# Tuning a nanobody against a LuxR-type domain protein

The target is an HTH luxR-type domain-containing protein from a Bacteroidota bacterium, possibly only part of the full protein.

Target sequence: MEAKKVIIATESYIANQGFHLIFNKLRYCQVIDKAINFDGLVEILNQQETDIILISSSLFNVPGNLNKLIHQLGNTHPQLIAYLPNPDEVLENSNLFTEIIRHEDSKEKIIDTLNKIVKSLKGNHDENESSEISEREKDILKQVALGHTNNEIAERLFISAHTVITHRKKITKKLGIKSVSGLTVYAIINGLVEMEDIGEKV

Starting nanobody: EVQLVESGGGLVQAGGSLRLFCAASGFTLGDYPVAWLRQAPGKRREWVALILTSGTTFYADSVKDRFTISRDNAKNTVSLQMNSLKPEDTAIYFCARISKNGRALWGQGTQVTVSS

Computed backbone of the complex, before any changes:
Amino acid sequence: MEAKKVIIATESYIANQGFHLIFNKLRYCQVIDKAINFDGLVEILNQQETDIILISSSLFNVPGNLNKLIHQLGNTHPQLIAYLPNPDEVLENSNLFTEIIRHEDSKEKIIDTLNKIVKSLKGNHDENESSEISEREKDILKQVALGHTNNEIAERLFISAHTVITHRKKITKKLGIKSVSGLTVYAIINGLVEMEDIGEKV
Amino acid sequence: EVQLVESGGGLVQAGGSLRLFCAASGFTLGDYPVAWLRQAPGKRREWVALILTSGTTFYADSVKDRFTISRDNAKNTVSLQMNSLKPEDTAIYFCARISKNGRALWGQGTQVTVSS
């Protein structure tokens, strides 16, 4: 599946770099540009289409800017993520934004929010309706067979630990295998791991 | 001390048979899935046969119908009966348990050499 194009627009250079780094860890998306002000965002949108726009309230709360953004998008319908950098900020016009990221949000919540948007653009095709192990579930299973904890799997796959647990429950239900050793055997016989990669020292 | 010891290896002519044994000390082998692995010269260690705690068995395609893995819980052993041996079966054979954390523990191995 083709990577989803992301534009990041906040007034903060550091926040732009932080979000760029976070998006780059997500496998299904690519940051194509960043803007530090609204005029810069408009200029980028004149030249390129995008799938996702993360925009801070400091840019869209300026009177007229939100209407100008909607006009600039024309026929395109990118997913809009509102970034609210101030504590306890209230979002008006929430119906225009697919998701909200707040100043006080935890690492886990931010990661879940971003994965949800990226997955919704991809996952409309193939997830959760099959009795077969999905590609994401195979990624989890491989990490389990390599001996990683839920937290280690979360870091390696850039998902929350809660999401790891949810996927492991689905794998258990689909395969009827509850033990880690049983899941490792499944991974071995299905070629998801090599024996050399799972050995303990002797 | 937890330990696995492989035995029964040796030199055999092509078409012959050999039985390998895996003995466990320090733990109950019947509580774990057990695999036979092999490592040919210059190659990676690969699984060839596997037996679950339930007794269900699996075989790599290369040895299917020629090798039989079995378990003797009274003796705390697992064995590998190897029939119709080919020169390609020449390798060091290891017995491995799949630990509860999903890692594999194996011993020092036993050499099997099949001459043409």

The site combines a largely hydrophobic helical surface (Val180 to Ile189), a nearby patch (Val144 to Gly147) and an acidic tail (Glu194 to Val202) that includes a short strand. Numbering is sequential along each chain, not by an antibody scheme, so residues up to 116 here are the binder's and higher ones the target's. All structures and binding effects are computed, not measured.

## Round 1. What does p.Asn101Met + p.Ala104Arg do?

In the binder's CDR3, Asn101 grazes the target's Gly147, Val180 and Glu200. Ala104 rests on Ile198 and forms backbone hydrogen bonds with Ile198 and Glu200.

The pair underperforms the starting design in silico, with no reliable pose. A charge beside hydrophobic Ile198 may be costly, though neither mutation is tested alone.

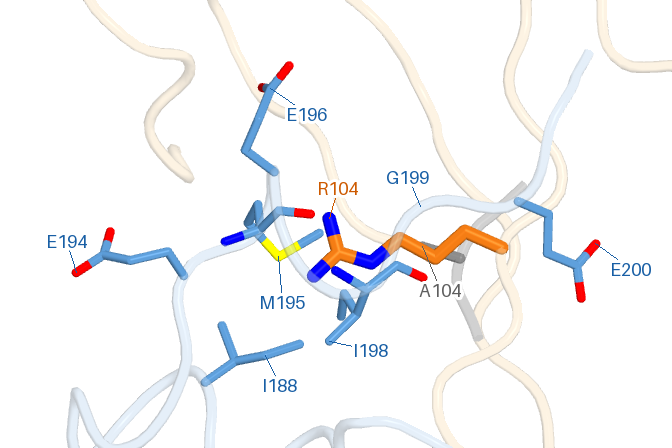
p.Ala104Arg, laid onto the earlier pose near Ile188, Met195 and Ile198, with the old side chain gray, the new one orange and target residues blue. Each close-up shows one of several predicted models, with close polar atoms joined by dashes; the text follows the consensus of the predictions, so the two can differ.

## Round 2. How does p.Ser99Arg fare?

Ser99 in CDR3 only brushes the target's Ser181 and Glu200.

In this background the mutation is computed to be highly unfavorable, and the binder's placement becomes uncertain. Serine's faint contacts do not explain why.

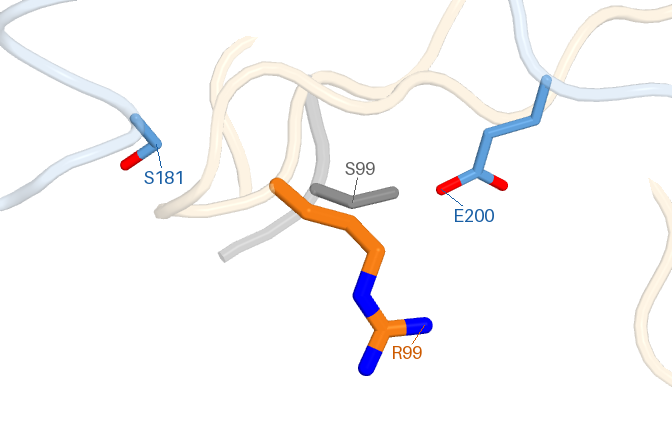
p.Ser99Arg, overlaid on the earlier pose by Ser181 and Glu200.

## Round 3. What comes of p.Leu50Ile?

Leu50 in CDR2 lies against the target's Val185.

The variant is more likely to bind, by the model, and becomes the running best. Ile50 touches the same valine, so the benefit may come from a snugger fit of its differently branched side chain.

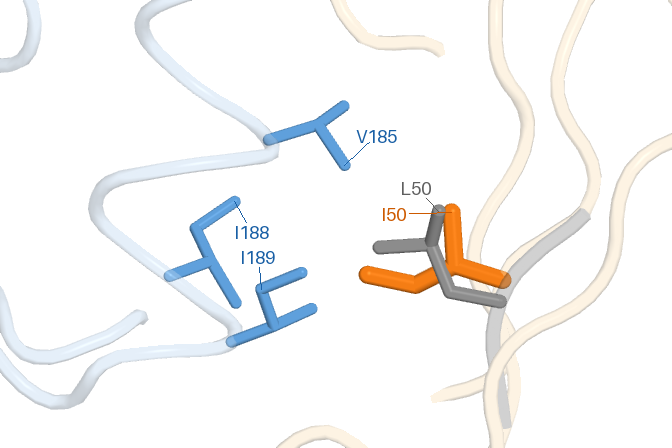
p.Leu50Ile beside Val185, Ile188 and Ile189.

## Round 4. What about p.Ile50Asn + p.Asn101Asp?

Ile50 covers the target's Val185, while Asn101 skims Gly147, Val180 and Glu200.

The result is far inferior to the running best by the score, with no trustworthy pose. A polar amide probably suits Val185 poorly, and aspartate could repel Glu200.

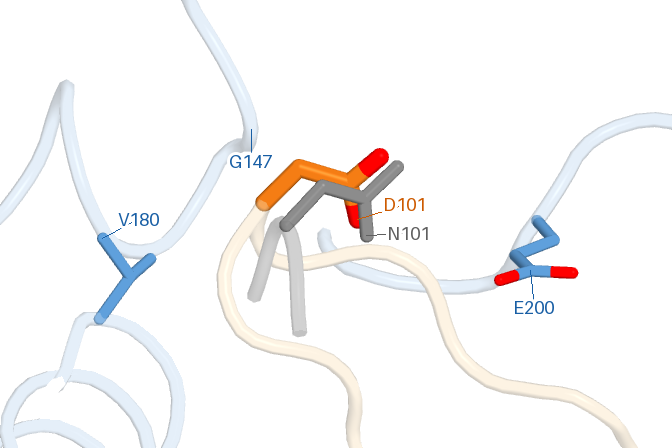
p.Asn101Asp, set onto the earlier pose near Gly147, Val180 and Glu200.

## Round 5. Where does p.Leu52Phe + p.Ala104Gly lead?

Leu52 in CDR2 also meets the target's Val185, and Ala104 pairs with the tail's backbone while touching Ile198.

Together the mutations are predicted to be strongly deleterious, and no dependable pose emerges. Phenylalanine may crowd the helix, or glycine may loosen the pairing and leave Ile198 uncovered.

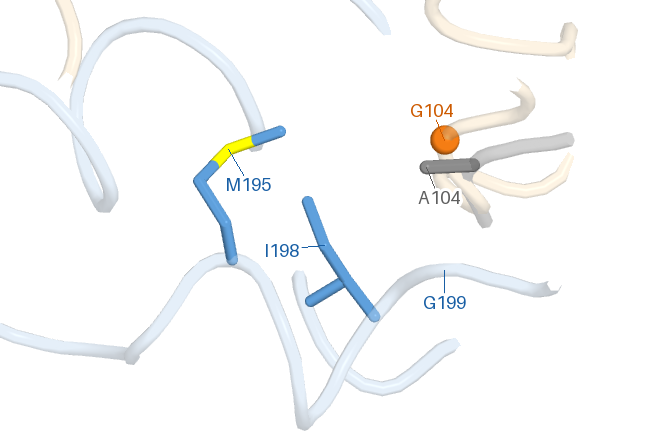
p.Ala104Gly near Met195, Ile198 and Gly199.

## Round 6. What is the effect of p.Pro33Lys + p.Ile98Leu?

Pro33 in CDR1 sits on the target's Ser181 and Val185, and Ile98 in CDR3 on Ser181 and Thr184.

This variant is much less likely to bind, by the model, which cannot place it confidently. Lysine's charge near Val185 is one suspect, and the altered branching at 98 another.

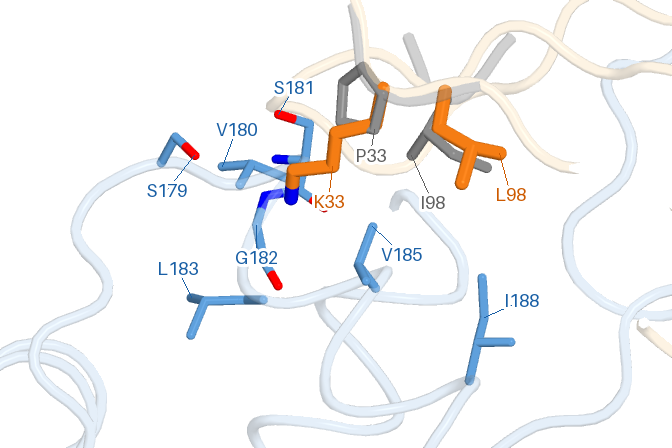
p.Pro33Lys and p.Ile98Leu, superimposed on the earlier pose by Ser181, Val185 and Ile188.

## Round 7. How does p.Pro33Leu + p.Gly102Asp compare?

Pro33 contacts the target's Ser181 and Val185, and the backbone of Gly102 in CDR3 hydrogen-bonds to Thr184.

The pair badly underperforms in silico and lacks a settled pose. The loop may need glycine's flexibility or small size, but leucine could share the blame.

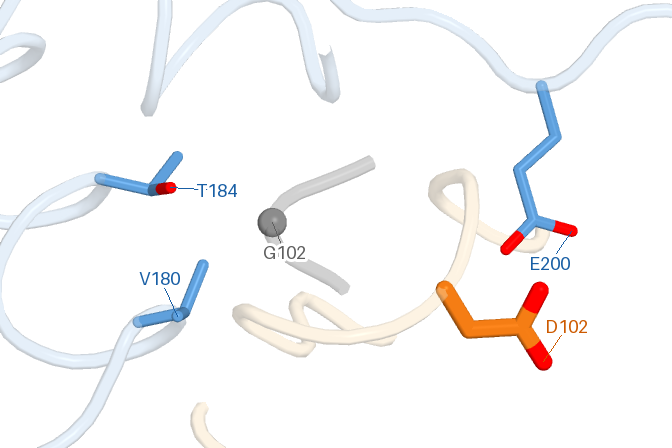
p.Gly102Asp, laid onto the earlier pose near Val180, Thr184 and Glu200.

## Round 8. What happens with p.Pro33Tyr + p.Ala104Leu?

Pro33 lies on the target's Ser181 and Val185, while Ala104 offers Ile198 just a methyl group.

The combination is computed to be favorable and becomes the running best, keeping Ile50. Tyr33 retains proline's partners, and Leu104 preserves the backbone pairing while also reaching Ile188. Fuller hydrophobic packing is a plausible reason, though the credit cannot be divided.

Elsewhere, Ser99's backbone bonds to Ser181, Phe58 reaches Val185 and Arg45 shifts its packing from Glu196 to Met195. Arg44 loses Glu196 and its salt bridge with Asp197.

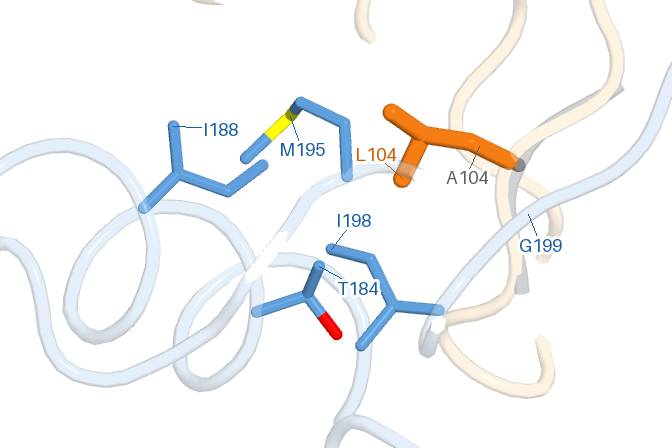
p.Ala104Leu among Thr184, Ile188, Met195 and Ile198.

## Round 9. What does p.Gly102Asp do alone?

Gly102 still hydrogen-bonds through its backbone to the target's Thr184.

The mutation is predicted to be severely deleterious. Asp102 finds no lasting partner, Arg103 loses its bonds to the backbone of Leu146 and Asp197, and Arg45 its salt bridge with Glu196. Replacing glycine seems to displace the loop and disturb more distant contacts.

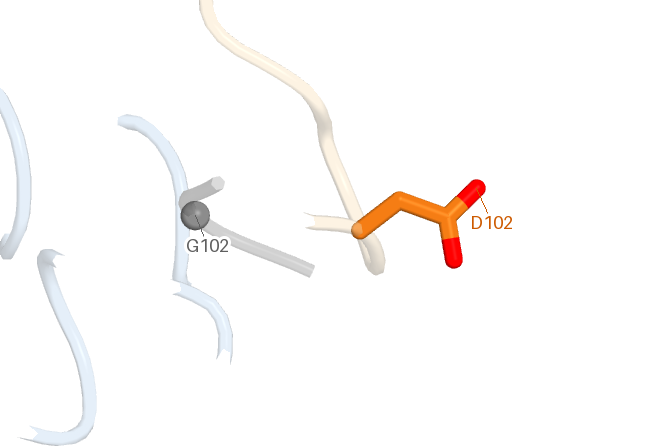
p.Gly102Asp, with the old binder laid onto the new pose and no target residue close enough to draw.

## Round 10. How does p.Phe58His + p.Leu104Lys turn out?

Phe58 in CDR2 spans the target's Val185 and Ile189. Leu104 touches Ile188 and Ile198 and pairs with the tail's backbone.

By the score, this variant is markedly inferior, and its pose is unresolved. Both mutations bring polar groups to hydrophobic surfaces, which probably costs packing.

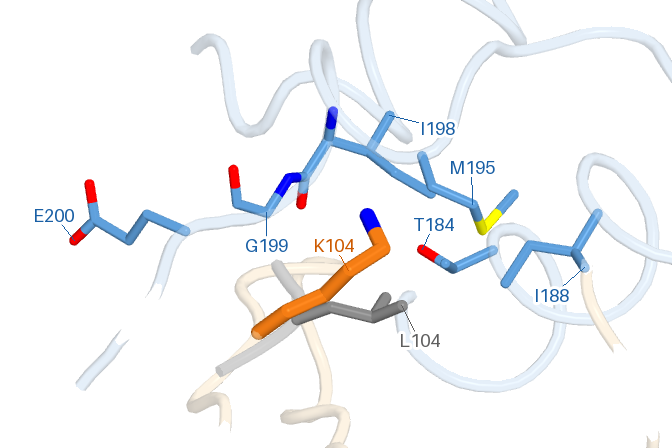
p.Leu104Lys, overlaid on the earlier pose by Ile188, Met195 and Ile198.

## Round 11. What follows from p.Tyr33Asp + p.Gly102Val?

Tyr33 leans on the target's Ser181 and Val185, and Gly102 bonds to Thr184.

Binding is far less likely, by the model, and no convincing pose appears. Aspartate gives up the ring's surface, while branched valine may not fit glycine's place.

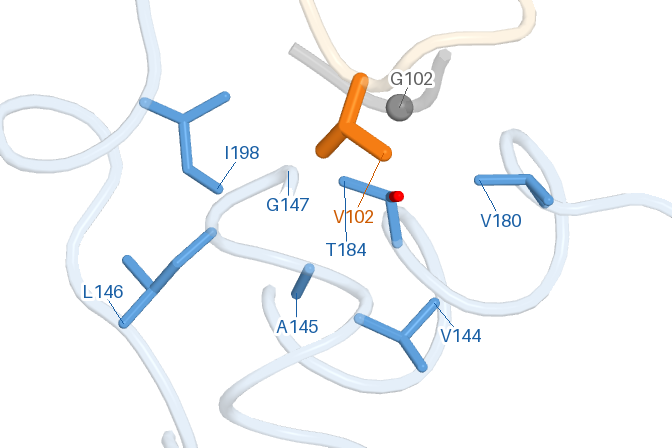
p.Gly102Val near Val144, Ala145, Val180 and Thr184.

## Round 12. What does p.Ser99Arg + p.Asn101Val yield?

Ser99's backbone hydrogen-bonds to the target's Ser181, and Asn101 lightly touches Val144, Gly147 and Val180.

The pair greatly outperforms the running best in silico and replaces it. Both new residues keep the old contacts. Arg103 gains a backbone bond with Ala145, while Gly102 loses its bond to Thr184 and Arg45 its packing on Met195.

The loop may have resettled toward Ala145, with valine suiting its hydrophobic neighbors. Arg99 alone was unfavorable in round 2, so its effect apparently depends on Val101 or the other mutations adopted since.

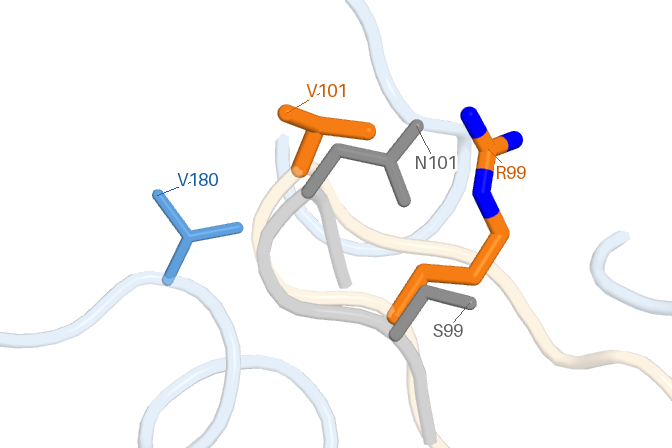
p.Ser99Arg and p.Asn101Val, with the target's Val180.

## Round 13. What results from p.Phe58Leu + p.Gly102Leu?

Phe58 covers the target's Val185 and Ile189. Gly102 now just skims Val144, Ala145, Gly147, Val180 and Thr184.

The pair is computed to be very unfavorable, leaving the pose in doubt. Leucine may be too bulky for 102, and the lost ring at 58 may also matter.

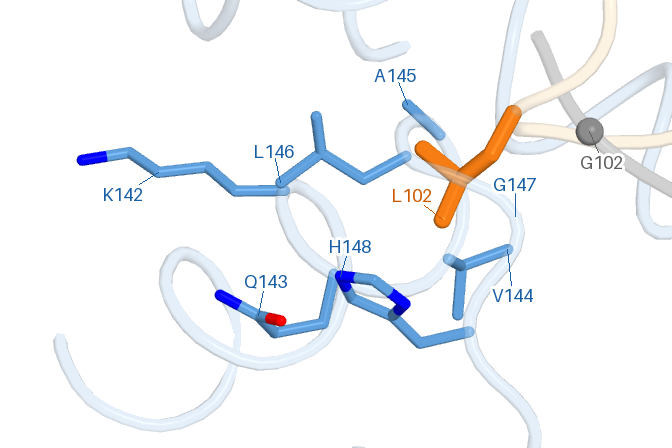
p.Gly102Leu, set onto the earlier pose near Val144, Ala145, Leu146 and Gly147.

## Round 14. How does p.Tyr33Met + p.Lys100Trp perform?

Tyr33 rests on the target's Ser181 and Val185, while Lys100 in CDR3 grazes Val180 and Ser181.

The variant falls far below the running best by the score and has no reliable pose. Flexible methionine may be a poor substitute for the ring, or tryptophan may crowd the loop.

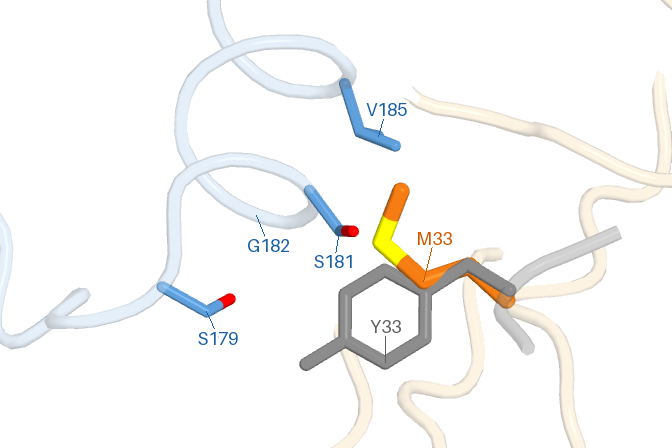
p.Tyr33Met beside Ser181, Gly182 and Val185.

## Round 15. What about p.Tyr33Ser?

This mutation changes only the residue lying over the target's Ser181 and Val185.

It is predicted to be highly deleterious, and Ser33 holds no stable contact. Arg103 gains a salt bridge with Glu200 but loses its bond to Asp197, Arg99 lets go of Ser181, and the Arg45 bridge to Glu196 breaks. Packing at 33 appears to steady the wider interface.

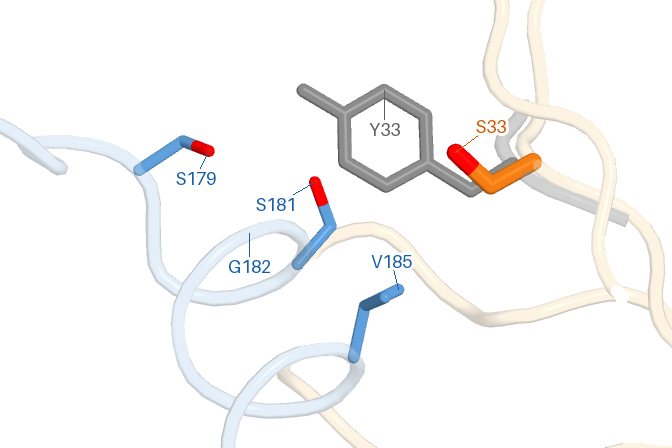
p.Tyr33Ser by Ser179, Ser181, Gly182 and Val185.

## Round 16. What does p.Arg103Trp bring?

Arg103 in CDR3 pairs its backbone with the target's Ala145, bonds to the backbone of Leu146 and Asp197, and lies against Leu146, Gly147 and Ile198.

The variant is much less likely to bind, by the model. Trp103 touches only Gly199, Leu104 loses Ile188 and its backbone bond with Ile198, and Arg45's salt bridge with Glu196 disappears. The rigid ring probably pushes the loop out of position.

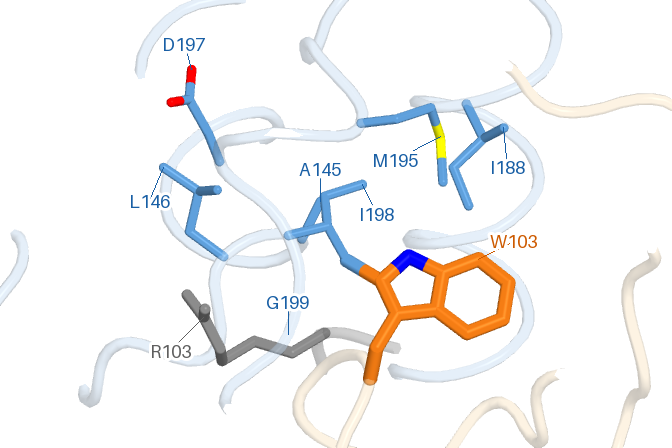
p.Arg103Trp among Ala145, Leu146, Asp197, Ile198 and Gly199.

## Round 17. How does p.Lys100Arg + p.Leu105Tyr fare?

Lys100 brushes the target's Val180 and Ser181, and Leu105 in CDR3 lies along Glu200 and Val202.

In silico, the pair underperforms by a wide margin. Both new residues keep the same partners, so the contacts offer no explanation.

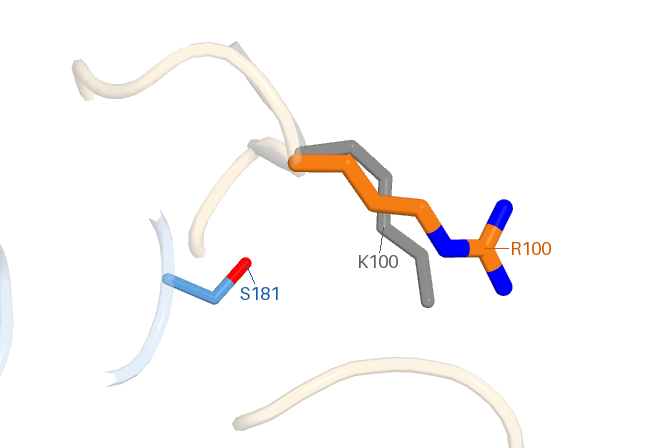
p.Lys100Arg near Ser181.

## Round 18. What comes of p.Arg103Gly + p.Leu104Met?

Arg103 links the target's Ala145 to Gly147 stretch with Asp197 and Ile198. Leu104 touches Ile188 and Ile198 and pairs with the tail.

The combination is predicted to be about neutral, so the running best stands. Gly103 keeps only the backbone bond with Ala145. Met104 preserves its backbone pairing and trades Ile188 for Met195, which Arg45 also regains. Either arginine's side chain is dispensable or the new packing compensates.

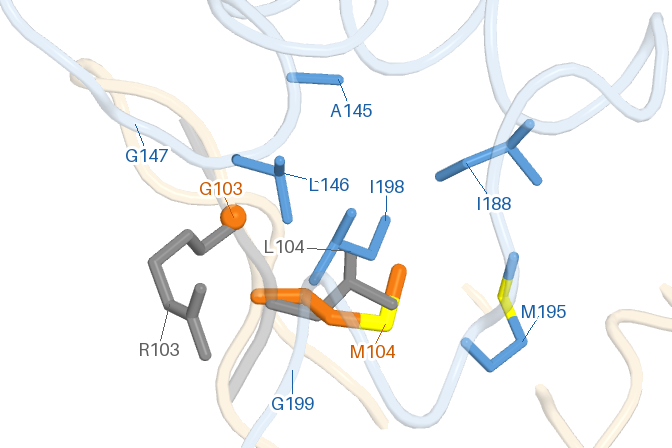
p.Arg103Gly and p.Leu104Met near Ala145, Leu146, Met195 and Ile198.

## What this target wants

The best design overall comes from round 12 and carries p.Pro33Tyr + p.Leu50Ile + p.Ser99Arg + p.Asn101Val + p.Ala104Leu. It is far superior to the start by the score, with a confidently predicted interface.

Final nanobody: EVQLVESGGGLVQAGGSLRLFCAASGFTLGDYYVAWLRQAPGKRREWVAIILTSGTTFYADSVKDRFTISRDNAKNTVSLQMNSLKPEDTAIYFCARIRKVGRLLWGQGTQVTVSS

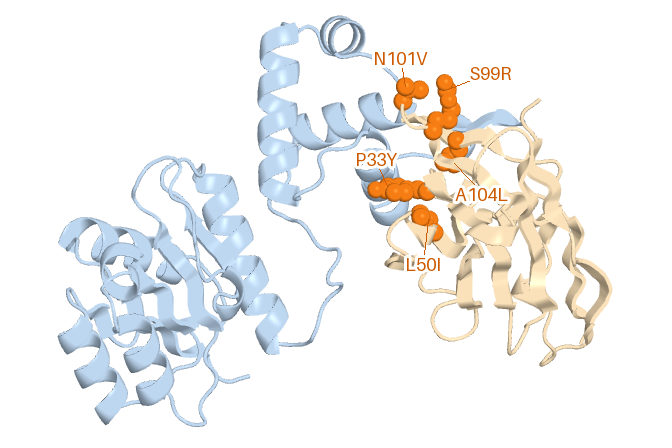
The final complex, with the target pale blue, the binder pale orange and side chains that differ from the start as orange spheres.

The predictions favor hydrophobic cover for the target's helix: Tyr33, Ile50, Leu52 and Phe58 around Val185, Trp47 by Ile188 and Ile189, and Ile98 on Ser181 and Thr184. Of these, single mutations support only isoleucine over leucine at 50 and tyrosine over serine at 33.

Along the target's tail, they favor backbone pairing through binder residues 104 and 106, with leucine or perhaps methionine at 104 against Ile198. Framework Arg44 and Arg45 form salt bridges with Glu194 and Glu196, although neither arginine is varied. In CDR3, the model prefers Arg99 together with Val101, glycine at 102, and a backbone at 103 that can reach Ala145.

The predictions argue against aspartate at 102, serine at 33 and tryptophan at 103. On the weaker evidence of paired mutations, they also discourage other side chains at 102 and polar or charged groups facing the target's Val185, Ile188 and Ile198.